# Side-chain replacements in a minibinder against a bacterial ABM domain-containing protein

Target, a bacterial ABM domain-containing protein (possibly one domain of it): MIHTTTVTLAPADVLARAQQFFADRVPHAAAFVEKSGPTFLTLRGQGGEEVVFGVWTDSENGVTRVRASTLFFDQAIDRFFSTLPLASQVEVA

Starting binder, 65 residues: FYHFYYNVMKYIDTASKEQLKQVYILISFHYEVYRALGLDSEEVMEHFKEMINKADRKYDEKANQ

In silico complex, binder last:
């Protein structure tokens, strides 16, 4: 499904962390880069599962918006988001 | 891609009205990423259209029962 969060990392840093996080999971839940760009990323699991990311700078609030989409790896996305430096305060995020 | 396509199509068959709203957003964003990364071959594009059309039809069926 769709997952969203806001973080204090630059877009490129978010995507780099996503690549590392999913590559480091146990083989059945791991996913690896299929295609990458400056603000978008596709990962593919060993069973053909897909995870896609989009990141955007919210310059008005000084944060990065992150969107992730998957059919099978929702729990992994939630865990990945919990590793990120979420916006320092809920009201500013 | 075809793993995603077949599983989305299968998901839509049994999805609730609320789940169809969520899957429409999922398909649309997945397509946006594919397009931005140059993964949107003509065949892939046709499959994205099929997924969207199926979700729309299923939603209309549940909304008009």
């Amino acid at each position: 499904m769709i997952h969203t969060t806001t973080v204090t990392l630059a877009p490129a840093d978010v995507l780099a962390r996503a690549q590392q996080f999913f590559a480091d999971r146990v083989p059945h839940a791991a996913a690896f880069v299929e295609k990458s760009g400056p603000t978008f990323l596709t990962l593919r699991g060993q069973g053909g599962e897909e995870v896609v990311f989009g990141v955007w700078t919210d310059s008005e609030n000084g944060v990065t918006r992150v969107r992730a989409s998957t059919l099978f790896f929702d729990q992994a996305i939630d865990r990945f988001f919990s590793t990120l430096p979420l916006a320092s305060q809920v009201e500013v995020a | 891609f075809y793993h995603f396509y077949y599983n989305v199509m299968k998901y839509i068959d049994t999805a609730s009205k609320e789940q169809l709203k969520q899957v429409y957003i999922l398909i649309s964003f997945h397509y946006e990423v594919y397009r931005a990364l140059g993964l949107d071959s003509e065949e892939v594009m046709e499959h994205f259209k099929e997924m969207i059309n199926k979700a729309d039809r299923k939603y209309d069926e549940k909304a008009n029962q």

The site is a face of target β-strands and their adjoining loops. Binder helix 2 lies across the strands, from target M1 and I2, past V52, to F40 and K35. Binder helix 1 meets the target around G47, L71 and F72. Between these regions, target E50 takes hydrogen bonds from binder H30, Y34 and the backbone of F1.

All structures and effects on binding here are computed from a model of the interface, not measured. Each mutant is made from, and compared with, the working design, meaning the best sequence up to that point.

## F29Y

With F29Y in binder helix 2, the modelled interaction gets much weaker. The phenylalanine sits among target I2, V52, G54, W56 and R67 to S69, whereas the tyrosine mutant cannot be placed reliably. The added hydroxyl may be hard to accommodate as this particular sequence sits on the target. F29 stays.

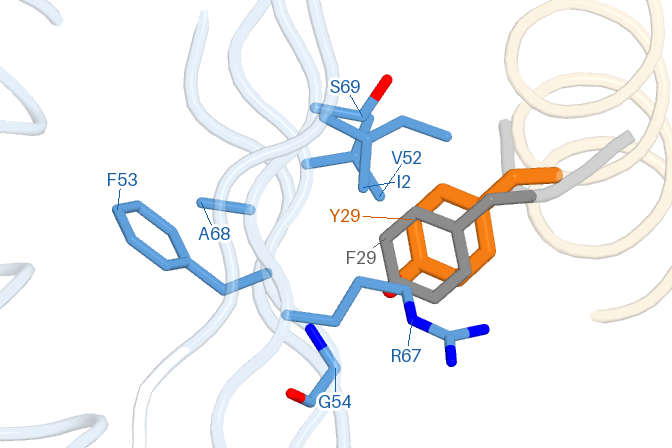
F29Y beside target I2, V52, G54, R67 and S69, with the old side chain in gray, the new one in orange and target residues in blue. Only one of the repeated predictions is pictured each time, with dashes for its possible hydrogen bonds; the text goes by what most predictions agree on, which may be fewer bonds.

## L37D

L37D, at the end of helix 2, is expected to reduce affinity sharply. The leucine rests against target K35, S36, F40 and L41, and with aspartate the model finds no dependable binding mode. A short, charged side chain probably cannot cover this patch and is costly to strip of water. The mutant is dropped.

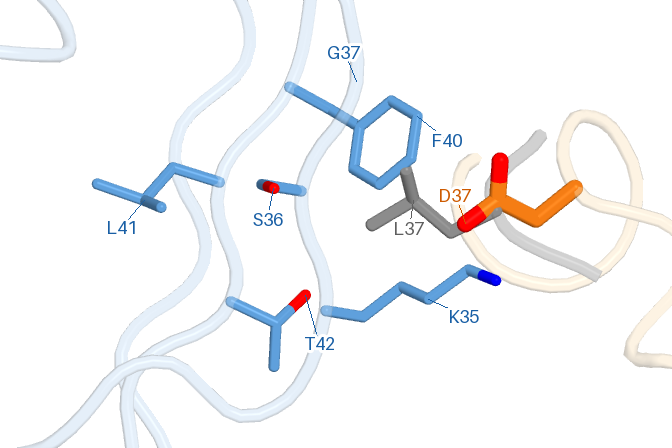
L37D with target K35, S36, F40, L41 and T42.

## L37R

The opposite charge at the same position, L37R, is predicted to be strongly deleterious. Leucine's fit near target F40 again gives way to an uncertain complex. Since both charges fare badly, nonpolar packing is the likely requirement, and L37 is retained.

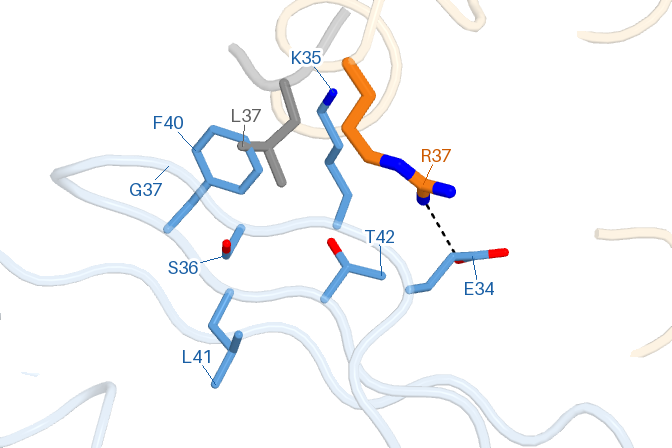
L37R with target E34, K35, S36, F40 and L41.

## L26F

Predicted affinity falls steeply with L26F in helix 2. The leucine contacts target M1, while the mutant has no well-defined position on the target. A rigid ring may be too bulky for this space, so the working design keeps leucine.

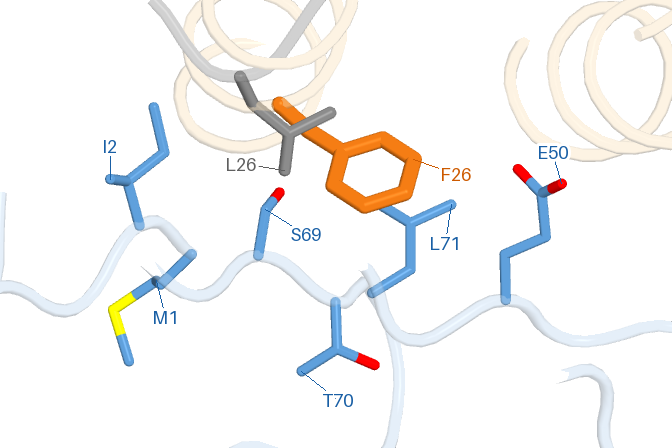
L26F near target M1, I2, S69 and L71.

## K17L and D56Q

K17L in helix 2 and D56Q in helix 3 are together expected to enhance affinity. Neither position makes a consistent target contact before or after, so contacts do not explain the gain. An effect on the binder's own fold is possible, but neither replacement can be credited alone. Both enter the working design.

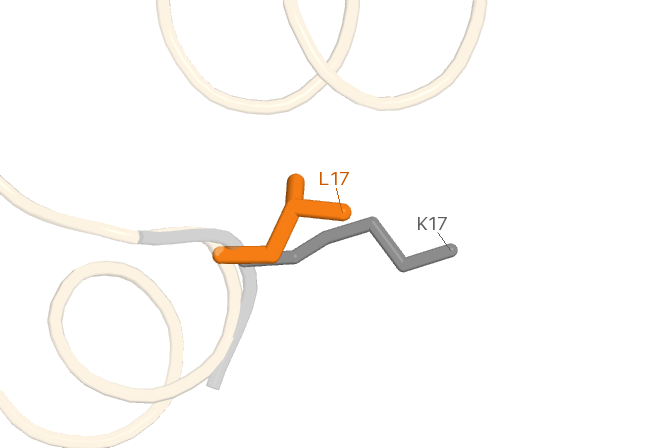
K17L, with no target residue close enough to be drawn.

## E32M

The helix 2 mutant E32M is expected to be a much weaker binder. The glutamate only grazes target F40 and W56. Methionine might seem a better partner for those rings, yet no convincing complex results. Such marginal contacts do not account for the loss, and E32 stays.

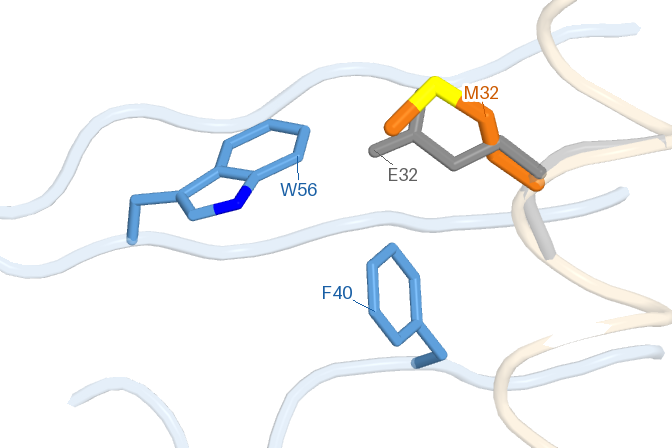
E32M laid onto the earlier design's pose, beside target F40 and W56.

## L26T

L26T is predicted to be neutral. In the working design the leucine touches target M1 and L71. Threonine keeps only M1, and binder F4 also loses its packing against target E50. The position appears to accept a smaller side chain more readily than a larger one, but without a gain the replacement is not adopted.

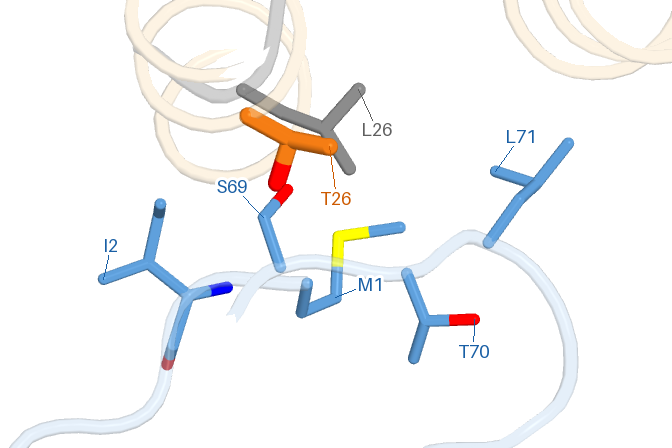
L26T with target M1, I2, T70 and L71.

## L26Y and F29V

Combining L26Y with F29V makes the modelled interaction much weaker. The original pair covers target M1, L71, I2, V52, W56, R67 and S69, and the mutant's placement is unreliable. Tyrosine may crowd position 26, as suspected for phenylalanine, while valine may underfill position 29. Their effects cannot be separated, and neither is kept.

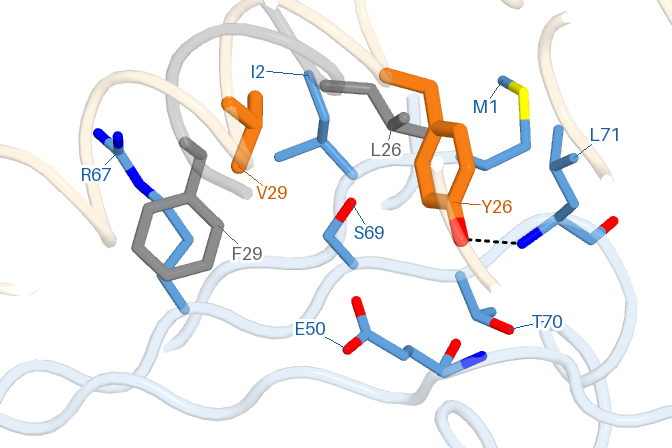
L26Y and F29V among target M1, I2, R67, S69 and L71.

## F1D

Predicted affinity falls with F1D at the binder's N-terminus. The phenylalanine side chain only brushes target R44 and E50. Aspartate forms a salt bridge with R44 but also approaches target E34, where repulsion may offset the benefit. Elsewhere, binder H30 and Y34 gain packing against target E50, while binder H3 loses target E49 and F72, and binder V8 loses target L71. F1 remains.

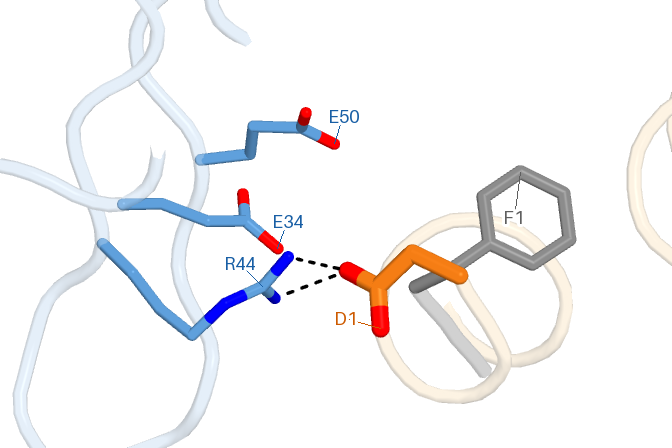
F1D with target E34, R44 and E50.

## E32L

E32L is expected to reduce affinity greatly. As with methionine, exchanging the glutamate at the fringe of target F40 and W56 for a nonpolar group leaves the binding mode unresolved. The charge may matter in a way that direct contacts do not reveal. The replacement is discarded.

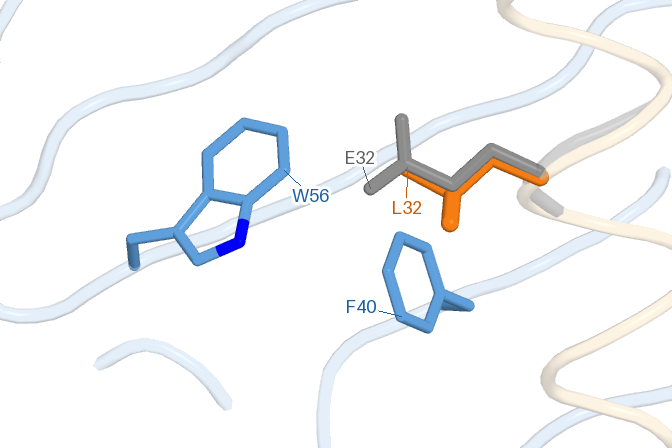
E32L overlaid on the earlier design's pose, near target F40 and W56.

## F29Y

F29Y, now made in the design carrying K17L and D56Q, is predicted to be beneficial. The ring keeps target I2, V52, R67 and S69, loses W56, and adds a hydrogen bond to the backbone of target G54. Binder Y11, H30 and Y34 gain packing against target L71, E50 and T42, respectively, while binder H3 and V8 lose some of theirs.

The new bond plausibly pays for enclosing a hydroxyl. However, the same replacement is predicted to be strongly deleterious in the starting sequence, so its value depends on the background, perhaps through a small shift in how helix 2 sits. Y29 joins the working design.

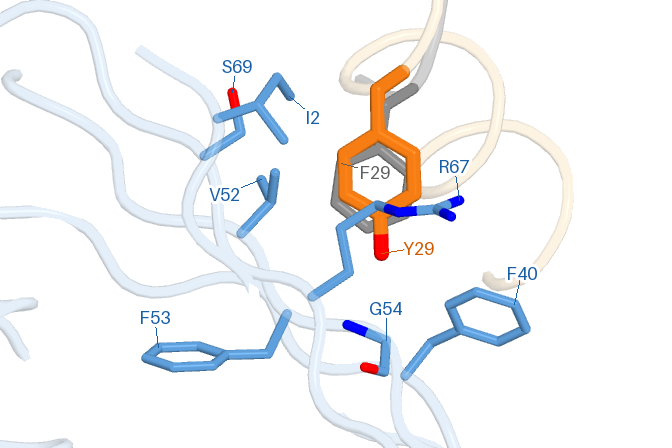
F29Y with target I2, V52, G54, R67 and S69.

## E32M

When E32M is made in this updated sequence, the modelled interaction again gets much weaker. The glutamate now has no persistent target contact, yet the methionine mutant still cannot be positioned with confidence. The cause may be indirect, and E32 is kept.

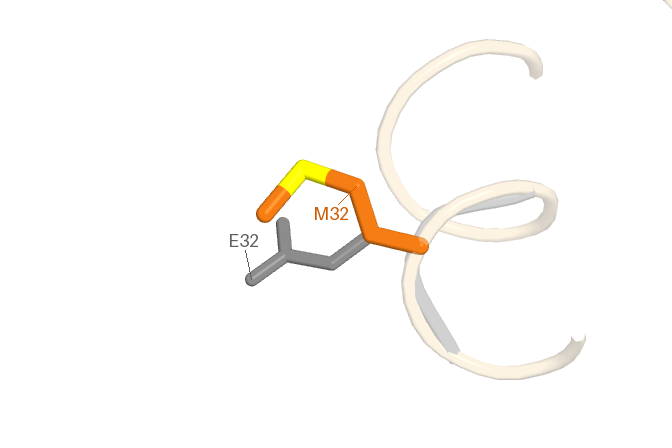
E32M laid onto the earlier design's pose, with no target residue near enough to be drawn.

## N7D

N7D in helix 1 is predicted to be highly deleterious. The asparagine lies against target F72, and the mutant yields no trustworthy complex. Because the two side chains are nearly the same size, a negative charge beside the aromatic ring is the likelier problem. N7 stays.

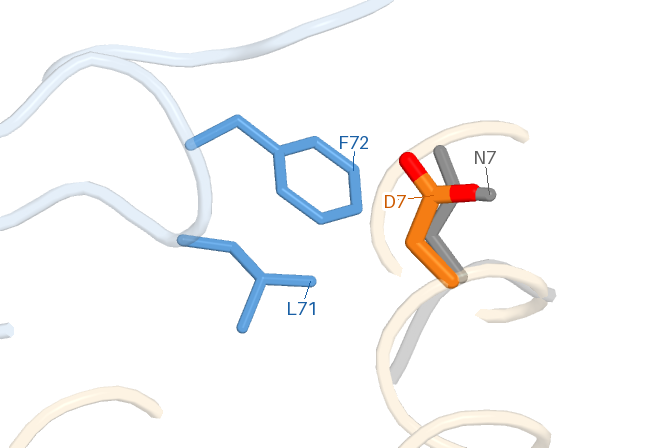
N7D superimposed on the earlier design's pose, beside target L71 and F72.

## H30F

H30F in helix 2 is expected to give a far weaker binder. The histidine hydrogen-bonds to target E50 and contacts both E50 and V52; with phenylalanine the binder's placement becomes uncertain. The new ring cannot donate that bond and may leave the carboxylate covered but short of a partner. H30 is retained.

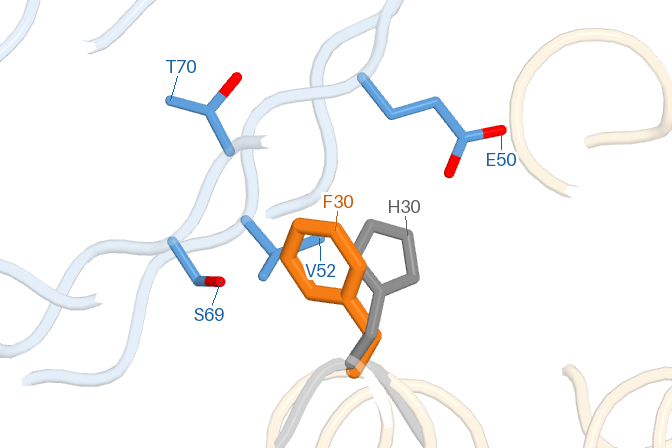
H30F laid onto the earlier design's pose, with target E50, V52, S69 and T70.

## Q22E

Predicted affinity falls sharply with Q22E in helix 2. The glutamine makes only glancing contact with target M1, and the glutamate mutant has no reliable bound arrangement. Added charge may be unwelcome here, although so light a contact explains little. Q22 remains.

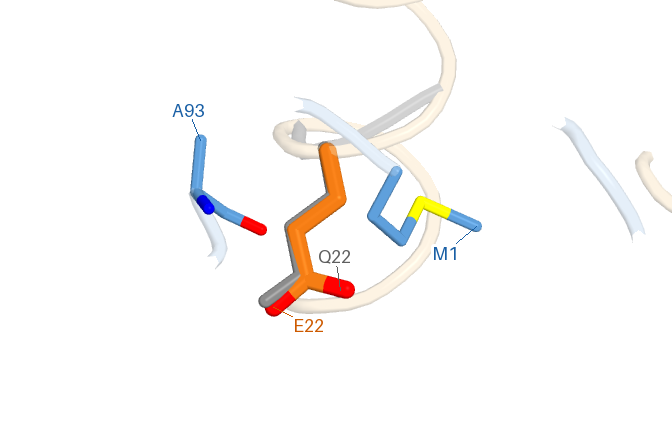
Q22E overlaid on the earlier design's pose, near target M1 and A93.

## I25D

With I25D in helix 2, the modelled interaction gets stronger. The isoleucine leans on target I2, whereas aspartate hardly reaches it, and binder Y29 loses its I2 contact too. Lost packing does not explain a gain, though a polar group may suit this edge of the interface. D25 is carried forward.

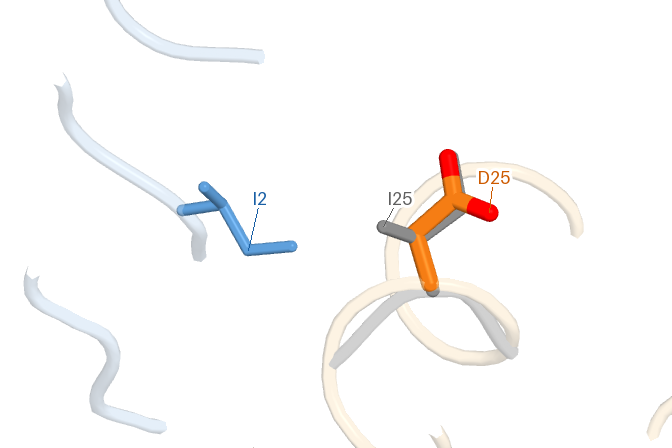
I25D beside target I2.

## H3N

H3N in helix 1 leaves predicted affinity essentially unchanged. The histidine contacts target G47 and G48 and hydrogen-bonds to the G47 backbone, while asparagine keeps only the G48 contact. That bond therefore seems dispensable, but with nothing gained the working design keeps H3.

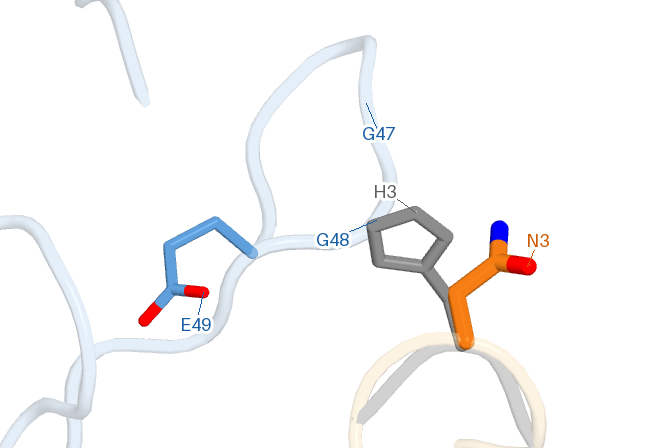
H3N with target G47, G48 and E49.

## Y29W and A36V

Together, Y29W and A36V in helix 2 are expected to reduce affinity greatly. Tryptophan trades the hydrogen bond to target G54 for one to S69, leaves V52, and contacts I2, F40, G54 and R67. Valine touches target F40, as alanine does. Binder L26 gains target T70, while binder L37 loses target T42. The extra bulk may unseat the helix, but either replacement could be responsible, and neither is adopted.

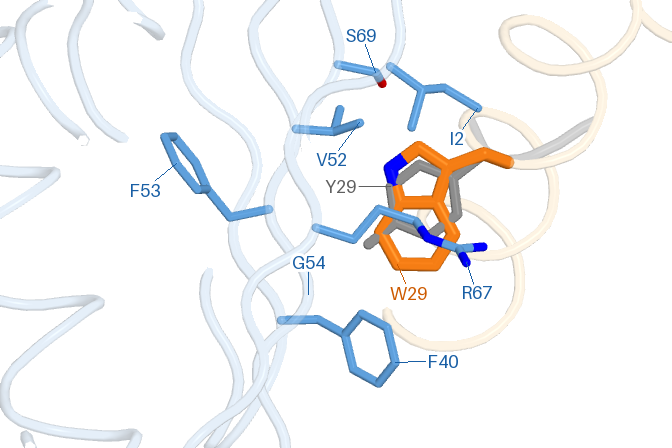
Y29W among target I2, F40, V52, G54, R67 and S69.

## The resulting design

The best design carries K17L, I25D, F29Y and D56Q. Its interface is modelled with confidence, and it is expected to be a much stronger binder than the starting sequence.

Final binder: FYHFYYNVMKYIDTASLEQLKQVYDLISYHYEVYRALGLDSEEVMEHFKEMINKAQRKYDEKANQ

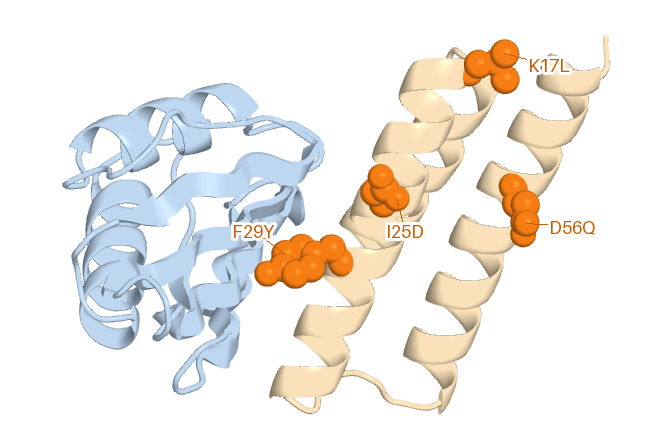
The whole final complex, with the target in pale blue, the binder in pale orange and side chains that differ from the start as orange spheres.

## What this target wants from a binder

The predictions favor an interface carried by binder helix 2. Position 29 suits an aromatic ring against target V52, R67 and S69, with tyrosine bonding to the G54 backbone and preferred once binder K17L and D56Q are present. Position 30 favors histidine as a hydrogen-bond partner for target E50, and position 37 favors leucine beside target F40. Position 26 accepts leucine or threonine, and position 25 does better with aspartate than isoleucine. On helix 1, neutral N7 suits target F72, while position 3 takes histidine or asparagine.

The predictions argue against a charge at binder position 37, acids at 1, 7 or 22, an aromatic ring at 26, phenylalanine at 30, and nonpolar replacements for E32. Valine and tryptophan at 29 look unpromising, although each appears only in a double mutant. Positions with little or no target contact can still shift predicted affinity, so a rejected replacement can merit another look after the background changes.